# A minibinder helix against a YwqK family antitoxin

A phenylalanine on one of the target's strands lies beneath the binder's helix, part of a site that mixes hydrophobic side chains with glutamines and lysines. The target is a toxin-antitoxin system YwqK family antitoxin from unclassified Elusimicrobiota, and the binder has 88 residues.

Target: MKKLIFISALLVQTCAYAEIITLKDGTRLEGAVEGEMDGVNLIRTKYGSLNIAKKDILSIGAPEIVVKEPFNTPASSAAAPADLPAGPAPEPRYTFKTVNVSTSALEKVYFENGVVTATETYDSRGTLLGLQGLVKDGSYREYYDNGNLKTEKTVINSKTSGPLRAYYPGGVLQSEAYYLDGALNGTVRVYNENARLLFEQNFRGGVPNGWFREFNETGELKSELFYADGHAAEKPKAAEAKTPEAAAAPETPDSMVTAKAVSLARGERFTFYLNNKYIARITLDRDFNLISKDGKAPDGAVKIYTKDGKLEKEFLFSKNEVVSLKIYNENGNLKNEYTFNKKGEAAKKQ

Starting binder: MYKVEIYFKTKDSVEKVEEYTDDDVEKILIKTMLLALMVFQSIQELGIGVFMSDKHITEGGGDKQTLIATFTLKNGEILKIEANIEKI

Here is the predicted structure of the unmutated complex.
Amino acid sequence: MKKLIFISALLVQTCAYAEIITLKDGTRLEGAVEGEMDGVNLIRTKYGSLNIAKKDILSIGAPEIVVKEPFNTPASSAAAPADLPAGPAPEPRYTFKTVNVSTSALEKVYFENGVVTATETYDSRGTLLGLQGLVKDGSYREYYDNGNLKTEKTVINSKTSGPLRAYYPGGVLQSEAYYLDGALNGTVRVYNENARLLFEQNFRGGVPNGWFREFNETGELKSELFYADGHAAEKPKAAEAKTPEAAAAPETPDSMVTAKAVSLARGERFTFYLNNKYIARITLDRDFNLISKDGKAPDGAVKIYTKDGKLEKEFLFSKNEVVSLKIYNENGNLKNEYTFNKKGEAAKKQ
Amino acid sequence: MYKVEIYFKTKDSVEKVEEYTDDDVEKILIKTMLLALMVFQSIQELGIGVFMSDKHITEGGGDKQTLIATFTLKNGEILKIEANIEKI
């Protein structure tokens, strides 16, 4: 029964909705306010319970701000040819450093242009003991003592969001992972020092979802198992599972884009987010015709899930236009598919 | 049929994190490796690890096996993931 509970308790947890408590000194905490007594709030966090005086709290609320072009930036792909460094790399704006402060605690210090902006304190098991200051949104780098890059991660709303890359001391990529709101969301890959893939697994919402694969040191597939929503499942049919041979082509994480649906009297409104930042909104009538569209829809497939985590709908976007909508039944089977013309009118596909 | 118990162990603590049964030894091995992968990635996100040590298989009694994944943390501590597998 209690699958992966320790991962949630020790290192990574499927994120339940939680509030962000901002203190007047700039300290930010993720938690739930459980009560108030004599002007002191009891705040339960995933790292423990805290008593915080109400006068010390600046705000309590859901995270609102996301970097404008956060994780999925077409410009960074297009800017890849800008690869003519004229010497030593410039100092990054954001860095961090993890240091031992005692035999039982670790300190992670965050910098902007060399100036400390926040300090996190952890016990030796990785449990957050305290936070001072504010971790600003940005791409953070940590270095080995030899000056080589050790870790690169993106922080949005005080949580790891987007890629996290770790390197061996010799500069070879050791691991690459994708996060959304502090939870694994996308493919994790681990390499040996010869740059050969050892393991890969896709995650959604912090749980295994997709193929687990292990490779030997020569790159040959050693074992594999398919996971659906954190549980081992039967292998997908051959049309979906084209993987026995290779340390396959990289999978693009579909789940970096999220959606919320709101029922309206005349239809349904879907709001789309990239790494929790609003990017687009569409409204469909009761016959699924497009009534309105705002913003720039991401190209590709966007999956919408029920509160129980079951696939409910899948939109396909191309060139900022809705191309199709798939609707699934309770068993995960396709129930209906609609295609859209240039006027946004939906036609049911037979 | 196998009973599987998975523990996180440090020098100061032992915590059982999962218990289940399964007939398929390959699934049990892969699930243990997947858990180790998730722990490894969390260690990297926190920046507290040095590297992942090799896994070991320790047999006893023929009907019992122990799988161990070992992580060396930055502060010198050892974290172990230990899967105890018993045929029932």

Every structure, gain, loss and tie here is computed rather than measured. Each step makes one mutation in the parent, the best binder so far.

## The helix and an outlying loop

Q: Evaluate p.Leu37Ser: better binder, worse binder, or equivalent?

A: A far worse binder, by prediction. In the parent's helix, Leu37 rests against target Val188 and Val190, whereas the serine variant cannot be placed reliably. A small hydroxyl side chain is probably poor cover for these hydrophobic valines.

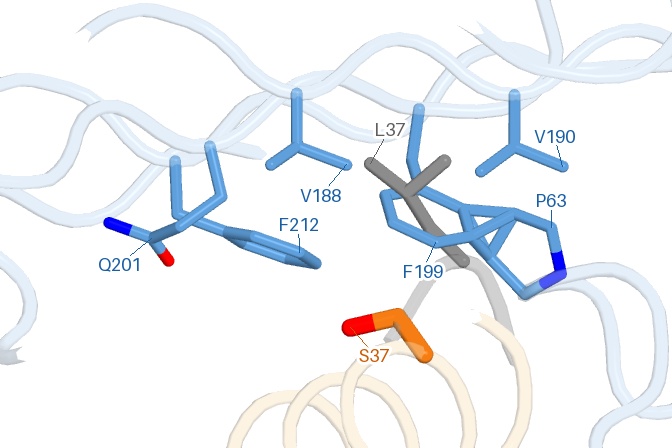
p.Leu37Ser, with the old side chain gray, the new one orange, and target residues including Val188 and Val190 blue. Only one of the repeated predictions is pictured each time, with dashes for its possible hydrogen bonds; the description keeps to bonds found in a majority of the models.

Q: If we make p.Leu35Met, do we lose affinity?

A: No, predicted affinity is kept, though a tie leaves the parent in place. Leu35 on the binder's helix only grazes target Ile7. The pose shifts and methionine finds no lasting partner, suggesting little depends on that contact.

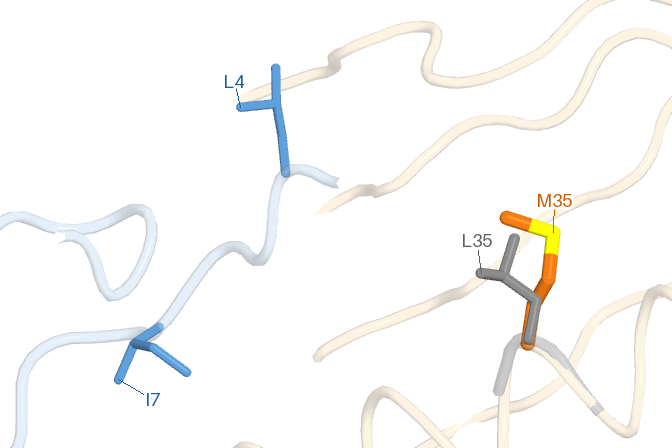
p.Leu35Met beside target Leu4 and Ile7.

Q: True or false: p.Lys11Asp would cost the binder some binding.

A: False; modelled binding is retained. Neither side chain engages the target steadily from this loop, which may be why reversing the charge is tolerated. The pose shifts, and binder Ile30 leaves target Glu224.

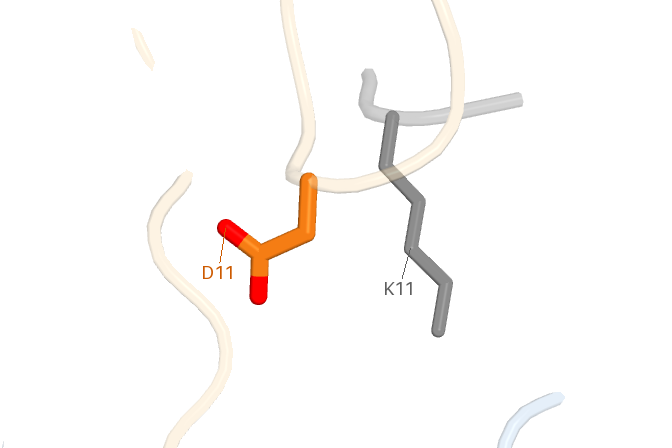
p.Lys11Asp, with no target residue near enough to draw.

Q: Would the binder bind better or worse after p.Glu26Gly?

A: Far worse, the prediction says. Binder Glu26 only brushes target Ser223 and Glu224, too little to explain why the variant has no dependable pose. Glycine's flexibility may destabilize the helix that carries much of the interface.

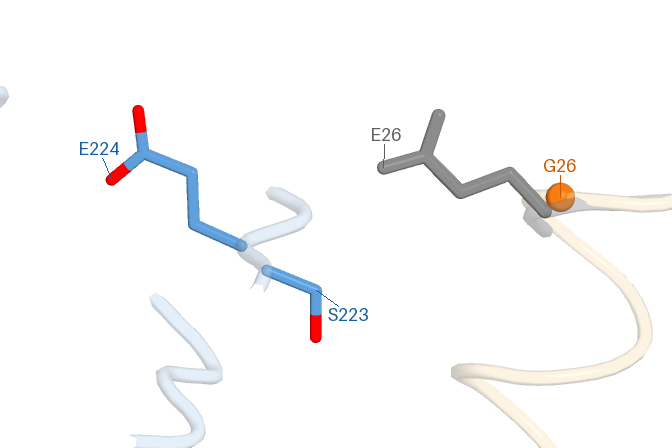
p.Glu26Gly laid onto the parent's pose, near target Ser223 and Glu224.

## The loops and the third strand

Q: Would ordering p.Gly49Phe give me a better binder than I have now?

A: Yes, it is predicted to be far better, and it becomes the parent. In this binder loop, glycine skims target Lys150, while phenylalanine lightly touches target Gln174. As the pose shifts, binder Leu46 gains a backbone hydrogen bond to target Thr98, and binder Asn75 meets target Asn100. Binder Met33 trades target Phe199 for Glu214, while binder Leu37 and Gln44 leave target Val188 and Ala166, respectively.

The ring's own contact hardly explains so large a gain. Replacing glycine may restrict the loop and favor a better seating.

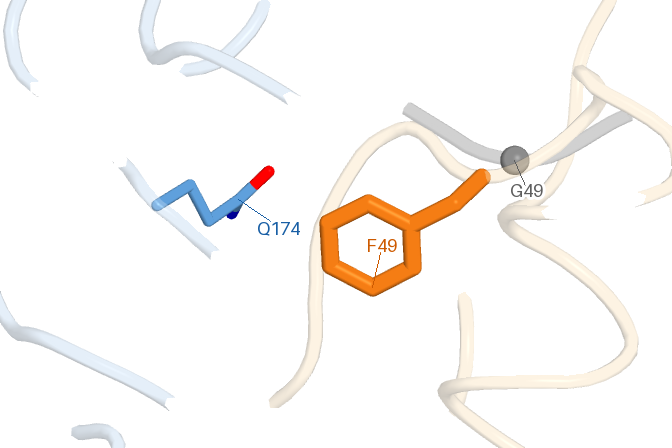
p.Gly49Phe near target Gln174, with the old binder laid onto the new pose.

Q: Does the p.Met52Leu variant bind the target more tightly than the parent?

A: No; computed binding is weaker. On the binder's third strand, methionine lies against target Leu10, whereas leucine meets target Phe199 in a shifted pose. Some packing is gained, including binder Phe49 against target Pro169, but binder Lys74 and Asn75 lose target Thr98 and Asn100. Branched leucine may fit less easily than flexible methionine.

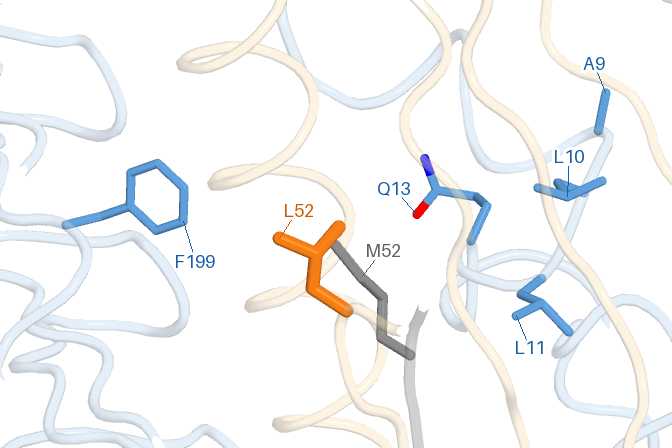
p.Met52Leu among target residues including Leu10 and Phe199.

Q: Evaluate p.Lys74Glu: better, worse, or equivalent?

A: A far better binder in the model, and the new parent, carrying Phe49 along. The binder's loop lysine hydrogen bonds to the backbone of target Thr98 but sits near the positive charge of target Lys150. Glutamate gives up that bond for a salt bridge with Lys150, and turning repulsion into attraction plausibly drives the gain.

The pose also shifts. Binder Gln44 regains target Ala166 and hydrogen bonds to target Ser175, binder Met33 returns from target Glu214 to Phe199, and binder Asn75 leaves target Asn100.

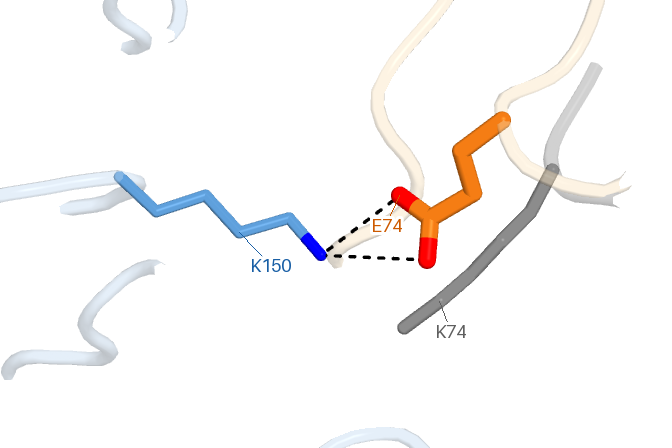
p.Lys74Glu near target Lys150, with the old binder laid onto the new pose.

## The helix and its neighboring strands

Q: If we make p.Ile43Phe, do we lose affinity?

A: No, affinity is expected to hold, and the parent stays. Neither residue makes lasting target contact from this helix position. In the shifted pose, binder Phe40 gains target Ser175, while binder Lys27 leaves target Leu225 and binder Gln44 loses its hydrogen bonds to target Gln174 and Ser175.

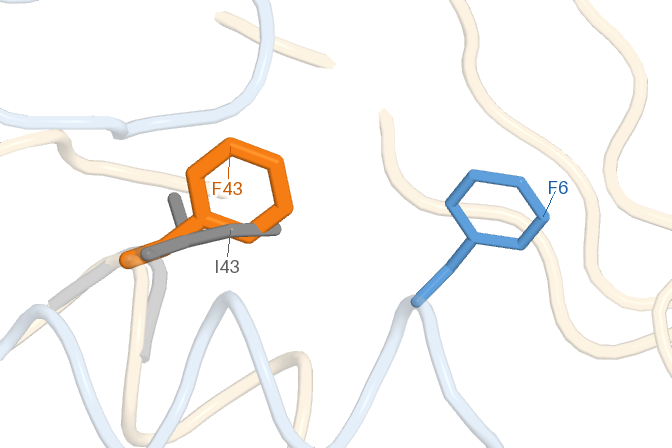
p.Ile43Phe beside target Phe6.

Q: True or false: p.Leu34Asn would cost the binder some binding.

A: True, and the predicted loss is large. From the binder's helix, Leu34 nestles among target Gln201, Pro208, Phe212 and Tyr227. Asparagine loses Pro208, keeps the others and hydrogen bonds to Gln201. Its amide may be costly to bury here with its bonding needs only partly met.

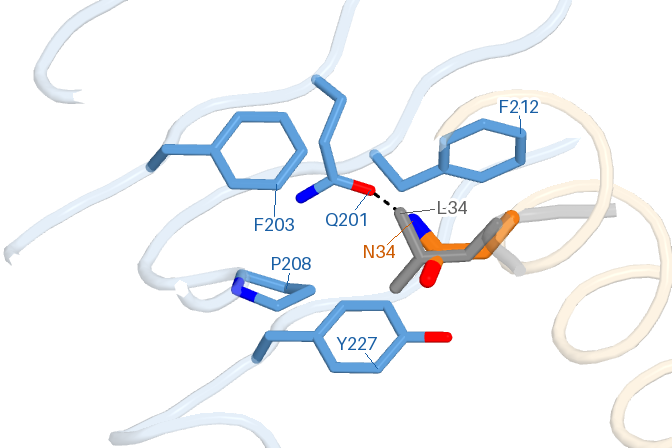
p.Leu34Asn with target Gln201, Phe203, Pro208, Phe212 and Tyr227.

Q: Would the binder bind better or worse after p.Val17Ser?

A: Neither; predicted binding is similar. This position on the binder's second strand has no stable target contact as valine or serine, so the interface probably has little to lose.

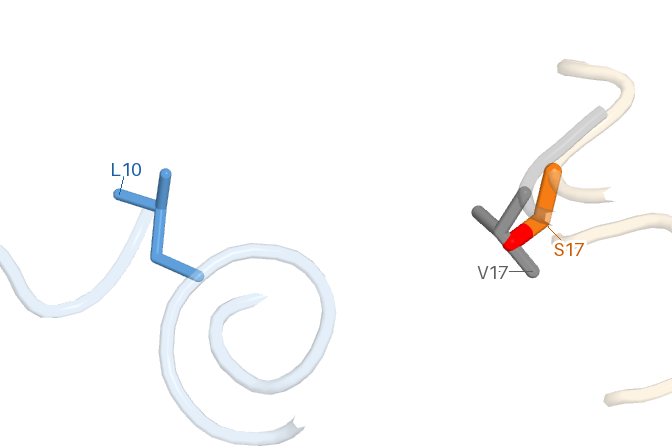
p.Val17Ser near target Leu10.

Q: Would ordering p.Val50Gln give me a better binder?

A: No, a far worse one is expected. Binder Val50, on the third strand, makes a backbone hydrogen bond to target Gln174, and the variant yields no trustworthy pose. Glutamine has the same backbone, so the cause may be indirect: valine favors strands and could hold this segment in position.

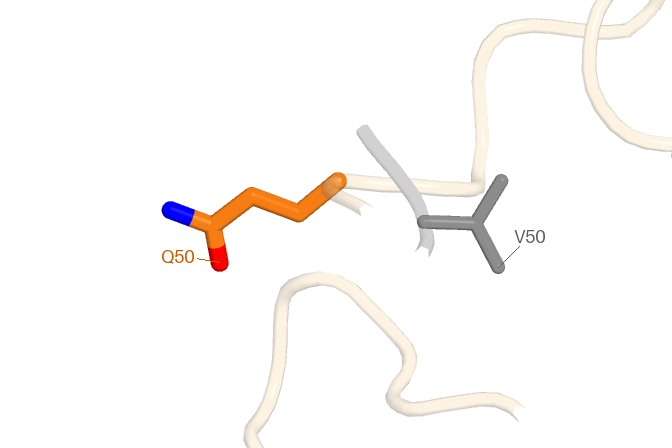
p.Val50Gln laid onto the parent's pose, with no target residue near enough to draw.

Q: Does the p.Leu34Ser variant bind more tightly than the parent?

A: No, modelled binding is essentially unchanged. Serine gives up leucine's packing against target Pro208 and Gln201, still touches Phe212 and Tyr227, and hydrogen bonds to Gln201 and Tyr227. Binder Leu37 also picks up target Val190 and Phe212.

Neither polarity nor losing Pro208 can therefore explain the asparagine result alone. A small, well-paired hydroxyl may suit this pocket where a larger amide does not.

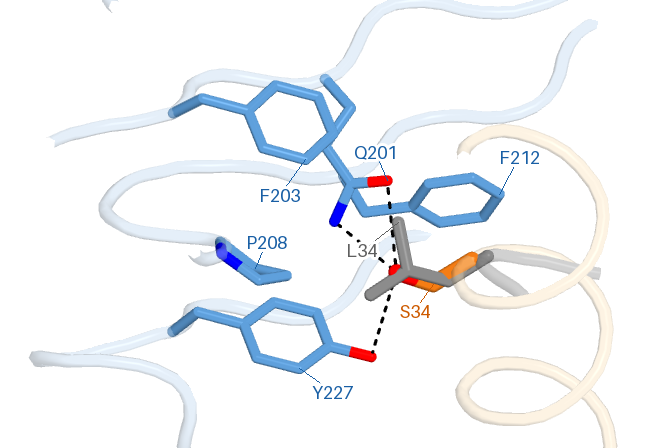
p.Leu34Ser among target residues including Gln201, Phe212 and Tyr227.

## The rim and the aromatic patch

Q: Evaluate p.Thr10Tyr: better, worse, or equivalent?

A: Equivalent, as computed. Threonine on the binder's first strand has no steady partner, while the longer tyrosine reaches target Ser124 in a shifted pose. That extra touch apparently adds little.

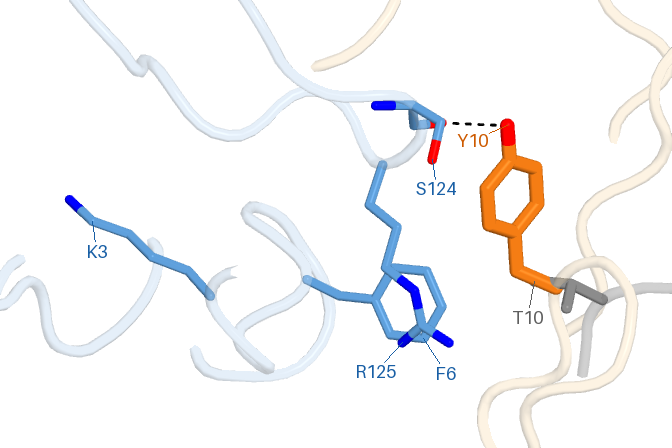
p.Thr10Tyr with target Lys3, Phe6, Ser124 and Arg125.

Q: If we make p.Ile43Val, do we lose affinity?

A: Yes, predicted affinity falls. Valine touches target Phe6 where isoleucine has no lasting partner, so the contacts do not explain the loss. Since phenylalanine is tolerated, the binder's helix may need some bulk here for its own packing.

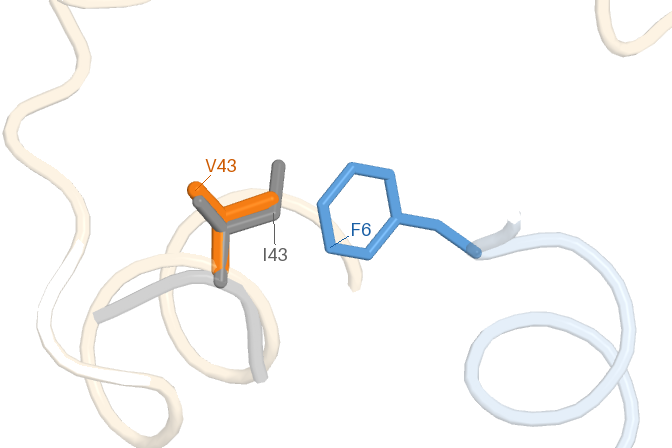
p.Ile43Val beside target Phe6.

Q: True or false: p.Met38Leu would cost the binder some binding.

A: False; binding is predicted to hold. Methionine on the binder's helix spans target Phe203 and Pro208. Leucine keeps only Phe203, and binder Leu37 loses target Phe199. Hydrophobic cover of Phe203 may be enough.

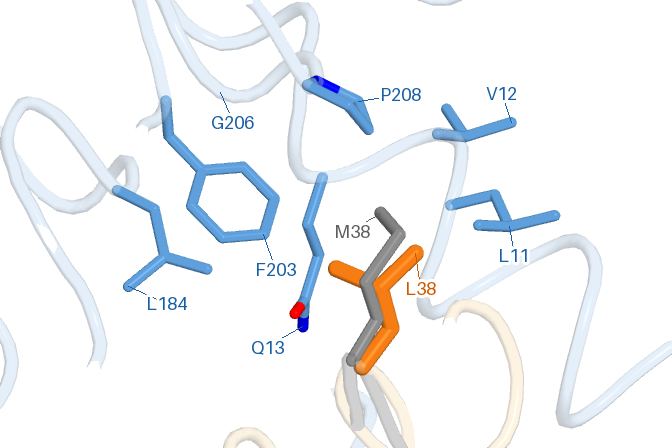
p.Met38Leu among target residues including Phe203 and Pro208.

Q: Would the binder bind better or worse after p.Leu79Arg?

A: Neither, it is expected to be similar. Leucine on the binder's fifth strand makes no consistent target contact, whereas arginine hydrogen bonds to the backbone of target Ser124. Restraining a long, well-hydrated side chain may cancel the benefit.

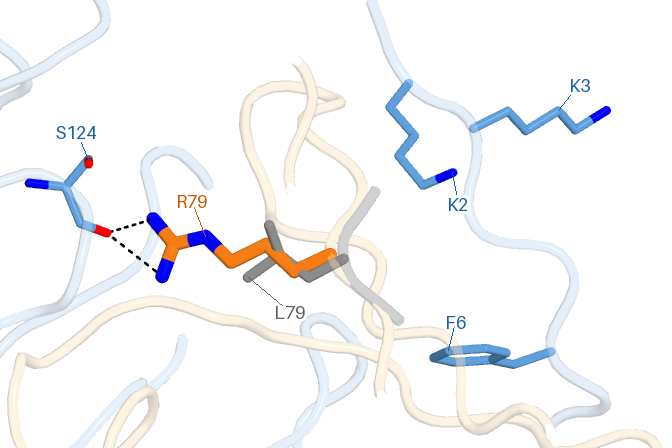
p.Leu79Arg with target Lys2, Lys3, Phe6 and Ser124.

Q: Would ordering p.Leu34Val give me a better binder?

A: No, an equivalent one by prediction. Valine loses leucine's contact with target Gln201 but keeps Pro208, Phe212 and Tyr227, while binder Leu37 moves from target Phe199 to Gln201. A smaller hydrophobic residue seems sufficient.

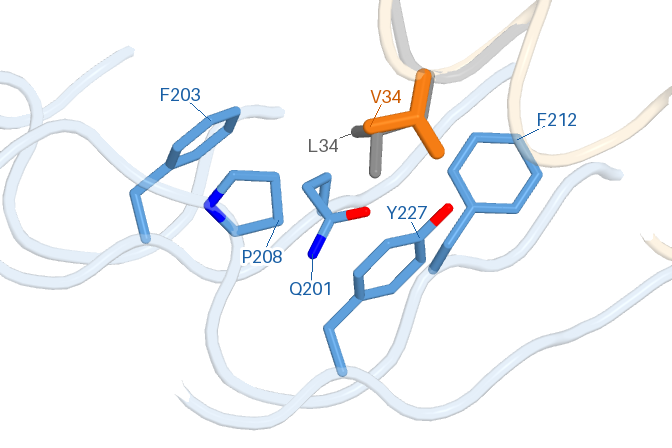
p.Leu34Val among target residues including Pro208, Phe212 and Tyr227.

## The whole interface

The best design combines p.Gly49Phe and p.Lys74Glu. It is predicted to bind far better than the start, with a confidently modelled interface.

Final binder: MYKVEIYFKTKDSVEKVEEYTDDDVEKILIKTMLLALMVFQSIQELGIFVFMSDKHITEGGGDKQTLIATFTLENGEILKIEANIEKI

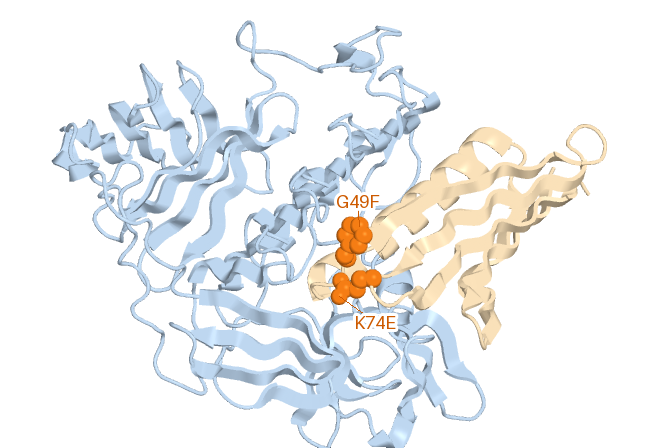
The final complex, with the target pale blue, the binder pale orange, and binder Phe49 and Glu74 as orange spheres.

The predictions favor a helix that lays hydrophobic side chains across the target's strands. Binder Ile30 and Leu34 cover target Phe212, and binder Leu37 covers target Val188 and Phe199. Binder position 34 accepts leucine, valine or serine, and position 38 methionine or leucine. Further along, binder Gln41, Gln44 and Glu45 supply polar contacts, though no step mutates them.

Beyond the helix, they favor glutamate at binder position 74, opposite target Lys150, and valine at 50. They also prefer phenylalanine to glycine at 49, where the ring in the final complex lies against target Tyr144, Tyr168, Pro169 and Gln174.

In the binder, the predictions argue against lysine at 74, serine at 37, asparagine at 34, glycine at 26 and glutamine at 50, and less strongly against valine at 43 and leucine at 52. Added rim contacts with target Ser124 bring no predicted gain.